Designing a minibinder against a YbjN domain protein

A tryptophan, paired with a second one near the end of the chain, is the most distinctive residue of this site on the YbjN domain-containing protein from Corynebacterium phocae. The site also includes several strands and their neighbouring loops.

Target sequence: MEGNCMTVPEFFSIDRVAAYFDRQDYNYLTDNDGDIHINFDGISFLLLSTGQIREILAIRAQWDKKAPIEARGTLFEFINKWHSEKLFPKADLQVNDEGKLEVGCEVNTDLEHGVTDQQLELLVDCAITTSLSFFTELNNLDLPAPEEPKKSPWWR

Starting binder, 78 residues: PRELLMKAKTKFGHIVRLYRLGEDRYEVVLDGEVFRASKEELMRKFRSDEVAARLIRDYGFTPQLLMVILDFIFRRLR

Predicted starting complex, target first:
């Protein structure tokens, strides 16, 4: 009989990710929505459940830098090449209110039919590791230099 | 009544909580000690090297946890 030697998938909840981080002695913050915030290598990660019945584990990360608008074409090509060659993460490029480019990425996993702790830990680790690799390669790009902002008036 | 905005646990097991009290009025509770402040005051306090060193040394904050808290205050408070 295999019952006591097998791990059984259980219903997913974001609290199980927090429990994983607790077991690793990782320091994280939970917000009022129950979402988890954690930092690895200077990159901010947001982990949450979403979907109609909270079945989707979403792991989102944001680049700690911004790029000038002149880099848009280079970043589009980089992101497209990444998607064509890599399984994770899904990247995005947004223009912010200052006219600068922000880069983010995410890994979404549908866990509607449950997940074992071992599978969940692997999913989380994989999302973090691949997202950090994405930002490492992003940091290696030869991007157009940002246009220097005008200096503040001397009377400030 | 105050609204809980976030909580975190330090390496030494202390719990830090941030509450909204009203318009630009917040409350940090750490180990029973209470600090009430505006968003700007919170940013100044958590950016302070002296305060950061005390939080790390005495309460078991990590630099990473402080970064997460600062980012939360900066981006998520109004």
């Amino acid at each position: 009989m295999e019952g006591n030697c097998m791990t059984v998938p259980e219903f997913f909840s974001i609290d199980r990710v927090a429990a994983y981080f607790d077991r690793q002695d990782y320091n994280y913050l939970t917000d009022n929505d129950g979402d988890i915030h954690i930092n690895f290598d200077g990159i901010s990660f947001l982990l949450l459940s979403t979907g109609q019945i909270r079945e989707i584990l979403a792991i989102r990360a944001q680049w700690d830098k911004k790029a000038p608008i002149e880099a848009r074409g280079t970043l589009f090509e980089f992101i497209n090449k990444w998607h064509s060659e890599k399984l994770f993460p899904k990247a995005d490029l947004q223009v912010n209110d200052e006219g600068k480019l922000e880069v983010g990425c995410e890994v979404n996993t549908d866990l509607e039919h449950g997940v074992t702790d071992q599978q969940l830990e692997l999913l989380v680790d994989c999302a973090i590791t691949t997202s950090l690799s994405f930002f490492t390669e992003l940091n290696n790009l030869d991007l157009p230099a940002p246009e220097e902002p005008k200096k503040s008036p001397w009377w400030r | 009544p105050r609204e809980l905005l976030m909580k975190a646990k330090t390496k030494f097991g202390h719990i830090v909580r941030l509450y909204r009290l009203g318009e630009d009025r917040y409350e940090v509770v750490l180990d029973g000690e209470v600090f009430r402040a505006s968003k700007e005051e919170l940013m100044r306090k958590f950016r302070s090297d002296e305060v950061a060193a005390r939080l790390i040394r005495d309460y078991g904050f990590t630099p990473q946890l402080l970064m997460v808290i600062l980012d939360f205050i900066f981006r998520r408070l109004r």

All structures here are modelled, and whether a substitution strengthens, weakens or maintains binding is decided by calculation, without measurement. Substitutions are always in the binder, and each variant is built on and compared with the incumbent, the best design so far. The first incumbent is the starting binder, which has no reliable docked position.

Ala8Val, in the binder's first strand, gives a predicted loss. Valine adds branched bulk and generally suits a strand, but neither design docks convincingly, so contacts cannot explain the result.

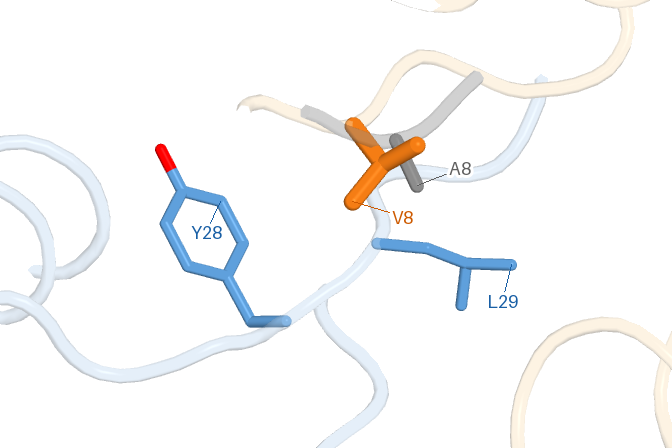
Ala8Val beside target Tyr28 and Leu29, with the old side chain gray, the new one orange and target residues blue. Here and below, any dashes link polar atoms that lie close in one sampled model; the text follows the consensus of the predictions, so the two can differ.

With Ala8Leu and Arg76His, predicted affinity falls. The first enlarges the strand residue, and the second replaces a long cation in the third helix with a mostly neutral ring. The placement remains uncertain, and the two effects cannot be separated.

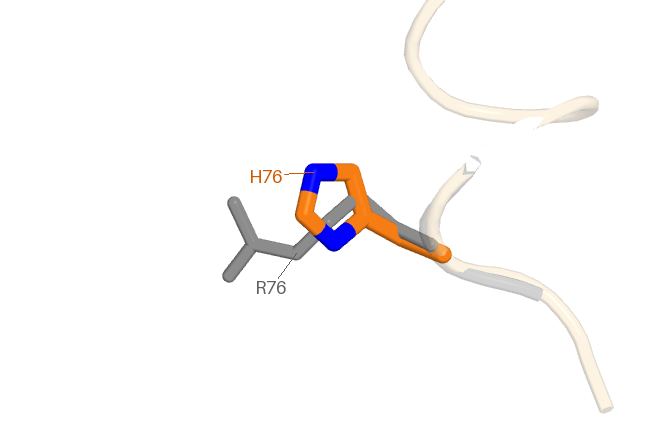
Arg76His, with the old binder laid onto the new pose and no target residue near enough to draw.

Leu65Glu with Arg76Ala also brings a predicted loss. The third helix trades a hydrophobic side chain for an acid and gives up a positive charge. There is still no dependable interface to interpret.

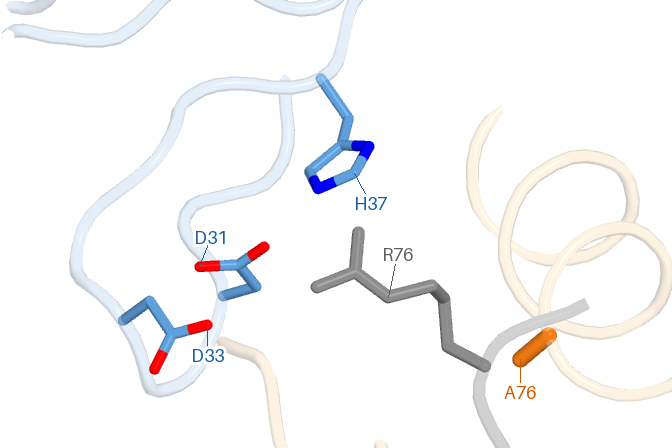
Arg76Ala with target Asp31, Asp33 and His37.

Predicted affinity falls for Ala8Glu with Ile69Asp. Both put acids at nonpolar positions, which may be unwelcome against an acidic target, though the model offers no trustworthy contacts to support that. The starting binder remains the incumbent.

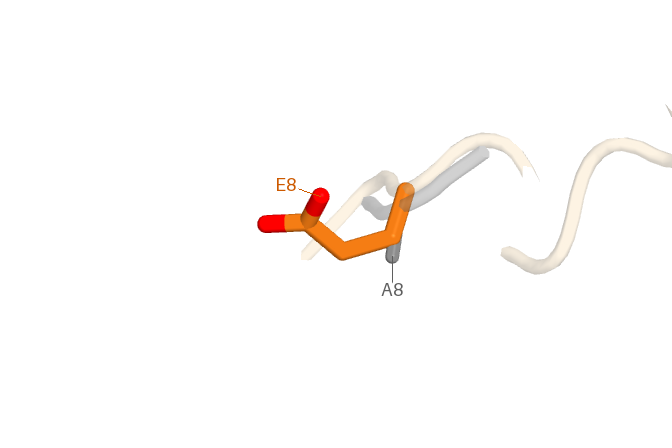
Ala8Glu, with the old binder laid onto the new pose and no target residue within drawing range.

Leu4Phe, in the first strand, gives a predicted gain and becomes the incumbent. The binder now takes a defined position, with Phe4 resting against target Asn32 and hydrogen bonding to it through the binder's backbone. Leucine has the same backbone groups, so the advantage plausibly comes from the flat ring settling against the target loop and steadying the strand.

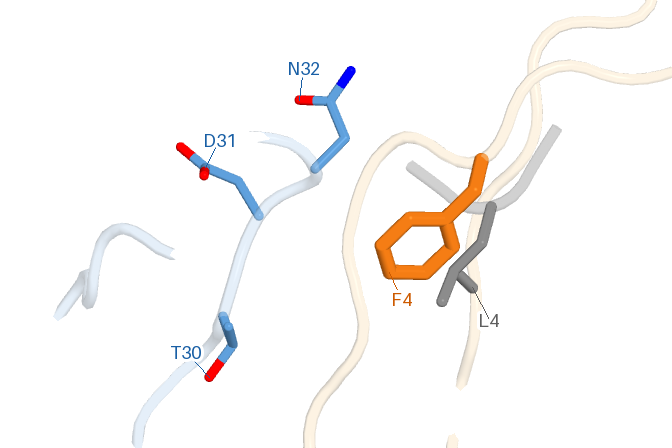
Leu4Phe near target Thr30, Asp31 and Asn32.

Phe72Glu causes a large predicted loss. In the incumbent, this third-helix ring lies across target Leu29, Asp31 and His37, and with glutamate the binder no longer docks reliably. The likely cost is twofold: a broad packing surface disappears, and a negative charge arrives beside target Asp31.

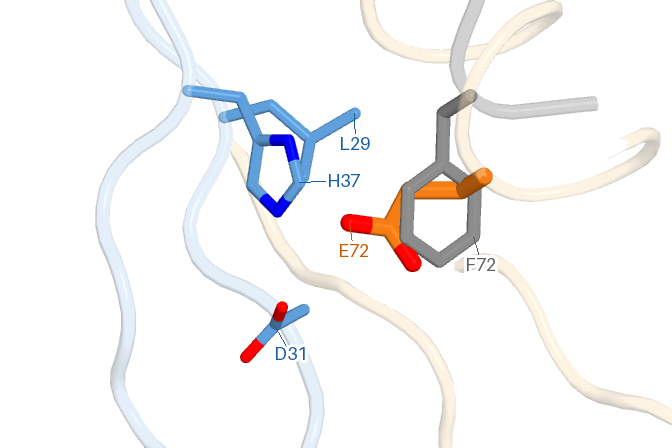
Phe72Glu with target Leu29, Asp31 and His37, the variant laid onto the earlier design's pose.

For Phe72His with Arg75Asn, predicted affinity falls sharply. The defined pose is lost, including the packing of Phe72 and that of Arg75 against target Gln62. Histidine keeps a ring but is smaller and more polar, while asparagine lacks arginine's reach. Either could be responsible.

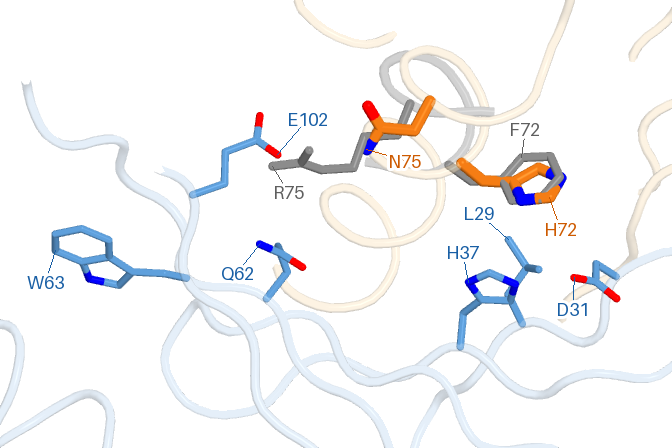
Phe72His and Arg75Asn with target Leu29, Asp31, His37, Gln62, Trp63 and Glu102.

Ala8Met with Met67Leu produces a predicted loss. Binder Ala8 had been sitting against target Leu29, and Met67 against target Asn39, but the variant has no secure placement. Every larger residue tried at position 8 appears in a losing variant, which suggests limited room, although only valine was tested alone.

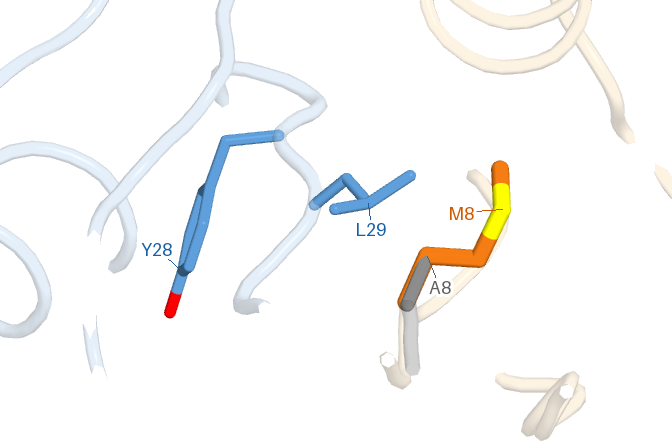
Ala8Met next to target Tyr28 and Leu29.

Leu5Phe with Leu65Ala leads to a large predicted loss. In the incumbent, Leu5 forms a main-chain hydrogen bond with the backbone of target Asn32, and Leu65 leans on target Asn27 and Tyr28. The variant's position becomes uncertain. Phenylalanine can in principle keep a backbone bond, whereas alanine removes most of a packing side chain.

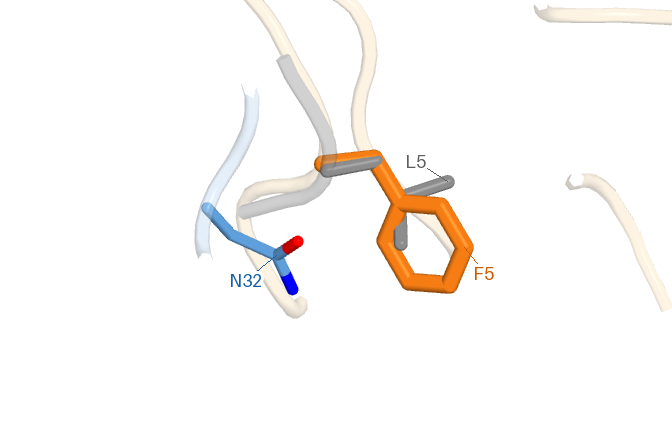
Leu5Phe beside target Asn32.

Predicted affinity drops steeply with Lys11Leu and Arg76Ile, and no reliable pose survives. Lys11, in a binder loop, only grazed target Asn27, but Arg76 formed a salt bridge with target Asp31. Isoleucine cannot pair with that acid, making the missing bridge the more obvious suspect, though both substitutions remove a positive charge.

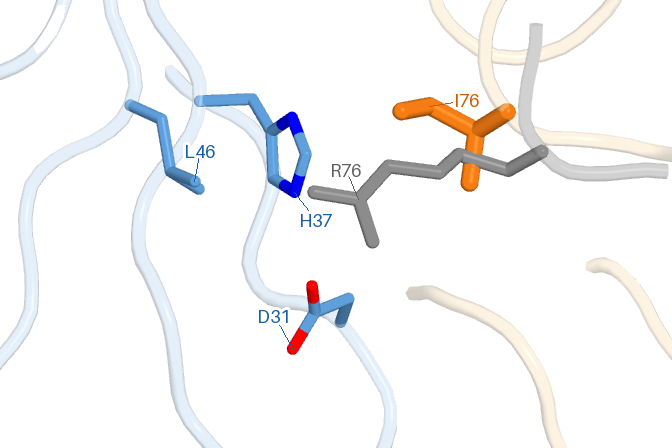
Arg76Ile with target Asp31, His37 and Leu46.

Leu65Phe with Phe72Ile is a large predicted loss. Both positions stay hydrophobic, yet the docking that placed Leu65 on target Asn27 and Tyr28 and Phe72 on the target's strands is no longer dependable. Shape apparently matters: a ring may crowd the first spot, or branched isoleucine may cover the second poorly.

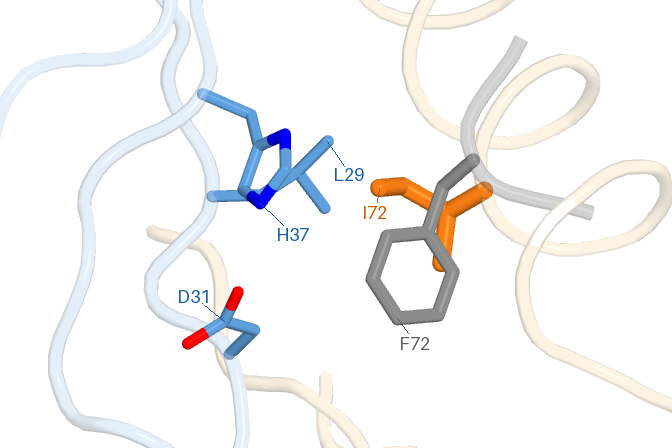
Phe72Ile with target Leu29, Asp31 and His37.

Leu5Phe with Asp71Gln leaves predicted affinity essentially unchanged. Phe5 keeps the backbone bond with target Asn32, and Gln71 hydrogen bonds to target Ser44 as aspartate did. Elsewhere, binder Lys9 and Gln64 pick up contacts while Phe4, Thr62 and Met67 give some up. Since Phe5 is tolerated here, Leu65Ala looks the likelier cause of the loss when those two were paired. The Leu4Phe design stays the incumbent.

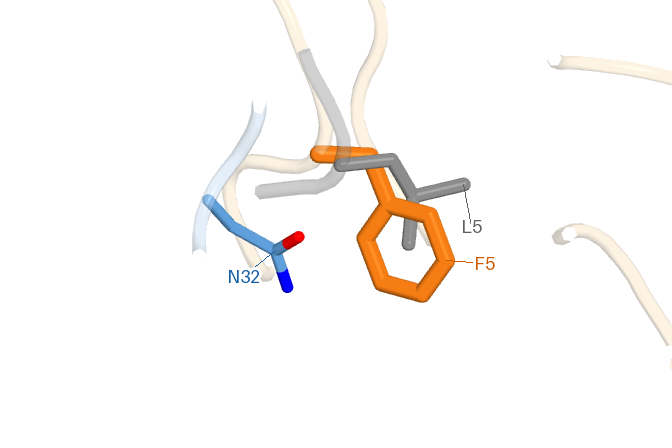
Leu5Phe with target Asn32.

Asp49Glu with Val68Ala yields a large predicted gain, and both are carried forward. In the second helix, Asp49 had no lasting contact, whereas the longer glutamate reaches target Trp154. In the third, Val68 pressed on target Leu29, His37, Ile38 and Asn39, which alanine only brushes. Binder Gln64 now packs against target Asn27 and Ile38 and bonds to the Asn27 backbone, while Leu65 loses its contact with Asn27 and Asp71 its bond to target Ser44. A smaller residue may let the helix seat better, but neither substitution is tested alone.

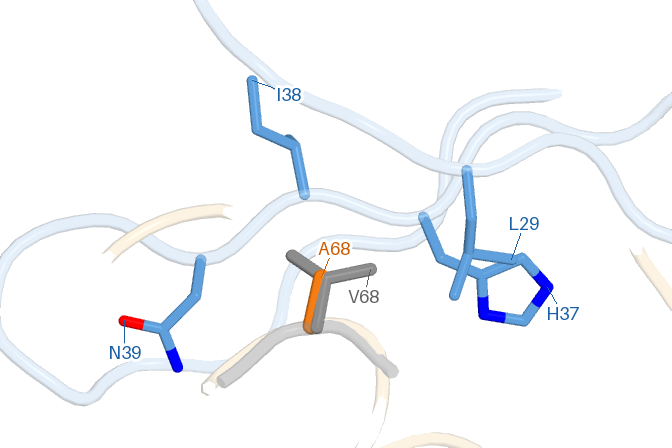
Val68Ala with target Leu29, His37, Ile38 and Asn39.

With Phe46Met and Leu66Ile, predicted affinity falls a long way. Phe46, in the first helix, lightly touched target Trp155, and methionine makes no steady contact. Ile66 still packs on that tryptophan as leucine did. Binder Gln64 loses its hold on target Asn27 and Ile38, and added contacts from Leu65, Ile69 and Asp71 do not compensate. Changed packing near the tryptophan may shift the whole third helix.

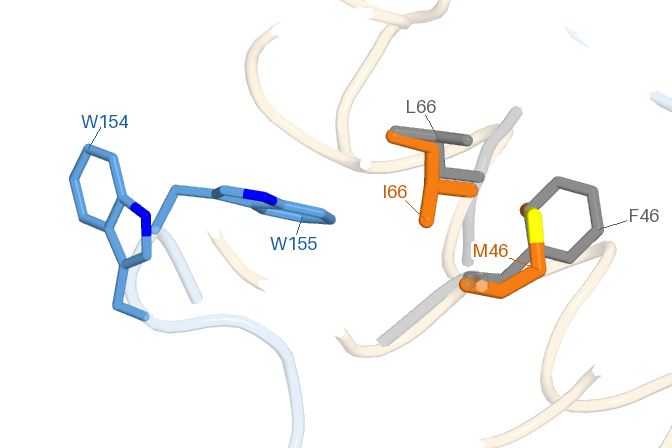
Leu66Ile and Phe46Met with target Trp154 and Trp155.

Arg47Ile with Leu70Met makes no appreciable difference to predicted affinity and is not kept. Arg47 bonded to the backbone of target Lys150 and lay against Trp154, while isoleucine rests on target Lys151 instead. Met70 preserves leucine's packing on target Trp155, and binder Leu65 regains contact with target Asn27. This end of the interface seems able to trade one contact for another.

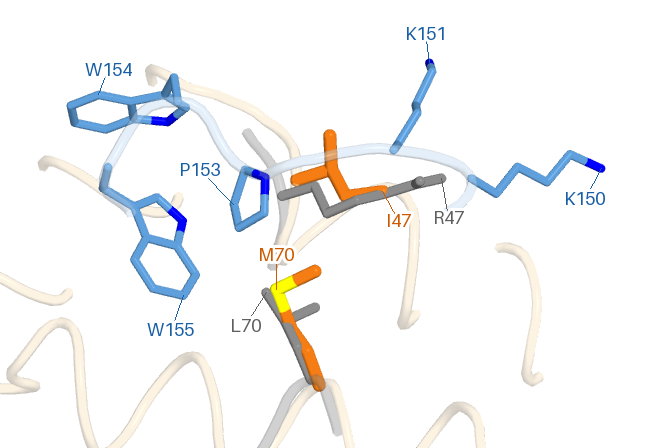
Arg47Ile and Leu70Met with target Lys150, Lys151, Pro153, Trp154 and Trp155.

Lys11Ala with Ala68Lys results in a large predicted loss, and the docking becomes unreliable. Lys11 had only skimmed target Asn27, while Ala68 faced target Leu29, His37, Ile38 and Asn39. A long, charged side chain probably cannot fit where valine already touched those residues. However, both variants lacking Lys11 fare badly, so its removal may contribute.

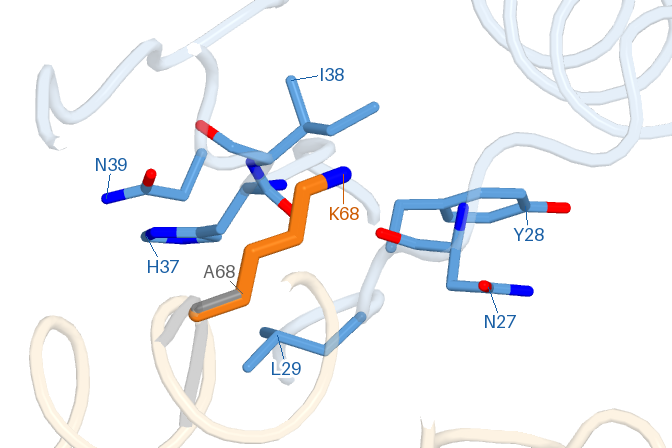
Ala68Lys with target Asn27, Tyr28, Leu29, His37, Ile38 and Asn39, the variant laid onto the earlier design's pose.

Predicted affinity rises with Lys45Gln and Phe74Ala, and both are kept. Neither position, in the first and third helices respectively, holds a steady target contact before or after. Instead, binder Phe46 gains a hydrogen bond from its backbone to target Trp154, and Leu66 packs on the same tryptophan. The effect appears indirect, perhaps because less charge or bulk lets the target's tail settle, and the credit cannot be divided.

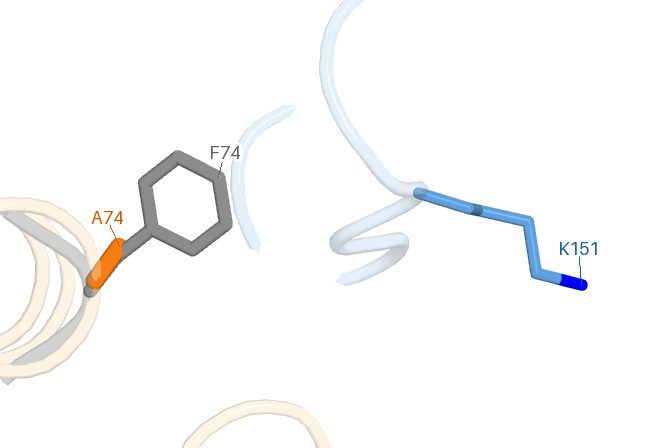
Phe74Ala near target Lys151.

This variant is the best overall, carrying Leu4Phe, Lys45Gln, Asp49Glu, Val68Ala and Phe74Ala. It has a confidently modelled interface and a large predicted gain over the start.

Final binder: PREFLMKAKTKFGHIVRLYRLGEDRYEVVLDGEVFRASKEELMRQFRSEEVAARLIRDYGFTPQLLMAILDFIARRLR

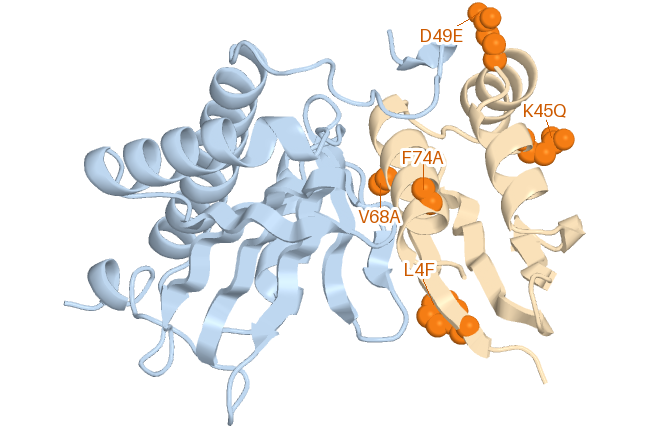
The whole final complex, with the target pale blue, the binder pale orange and side chains that differ from the start as orange spheres.

The predictions favor a binder that lays a strand along target Thr30 to Asn32, with backbone bonds from binder positions 5 and 7, an aromatic ring at 4 and a small residue at 8. Beside it, they favor a helix with Phe72 covering target Leu29, Asp31 and His37, Arg76 pairing with Asp31, and alanine at 68. Binder Gln64 supplies hydrogen bonds to the backbone of target Asn27 and Asn39, Leu65 packs on target Asn27 and Tyr28, and position 71 accepts either aspartate or glutamine.

At the target's tail, the final model gathers binder Ala52, Leu66 and Leu70 around Trp154, with backbone bonds from Phe46 and Arg47, and places Met67 on target Trp155. Nonpolar packing suits this region, with some latitude at 47 and 70. Glu49 is retained, but its tryptophan contact does not persist in the final model.

The predictions argue most directly against an acid at 72 and a larger residue at 8. Paired substitutions also counsel against lysine at 68, replacing Lys11, Leu65 or Arg76, and changing Phe46 and Leu66 together, although the individual costs remain unresolved.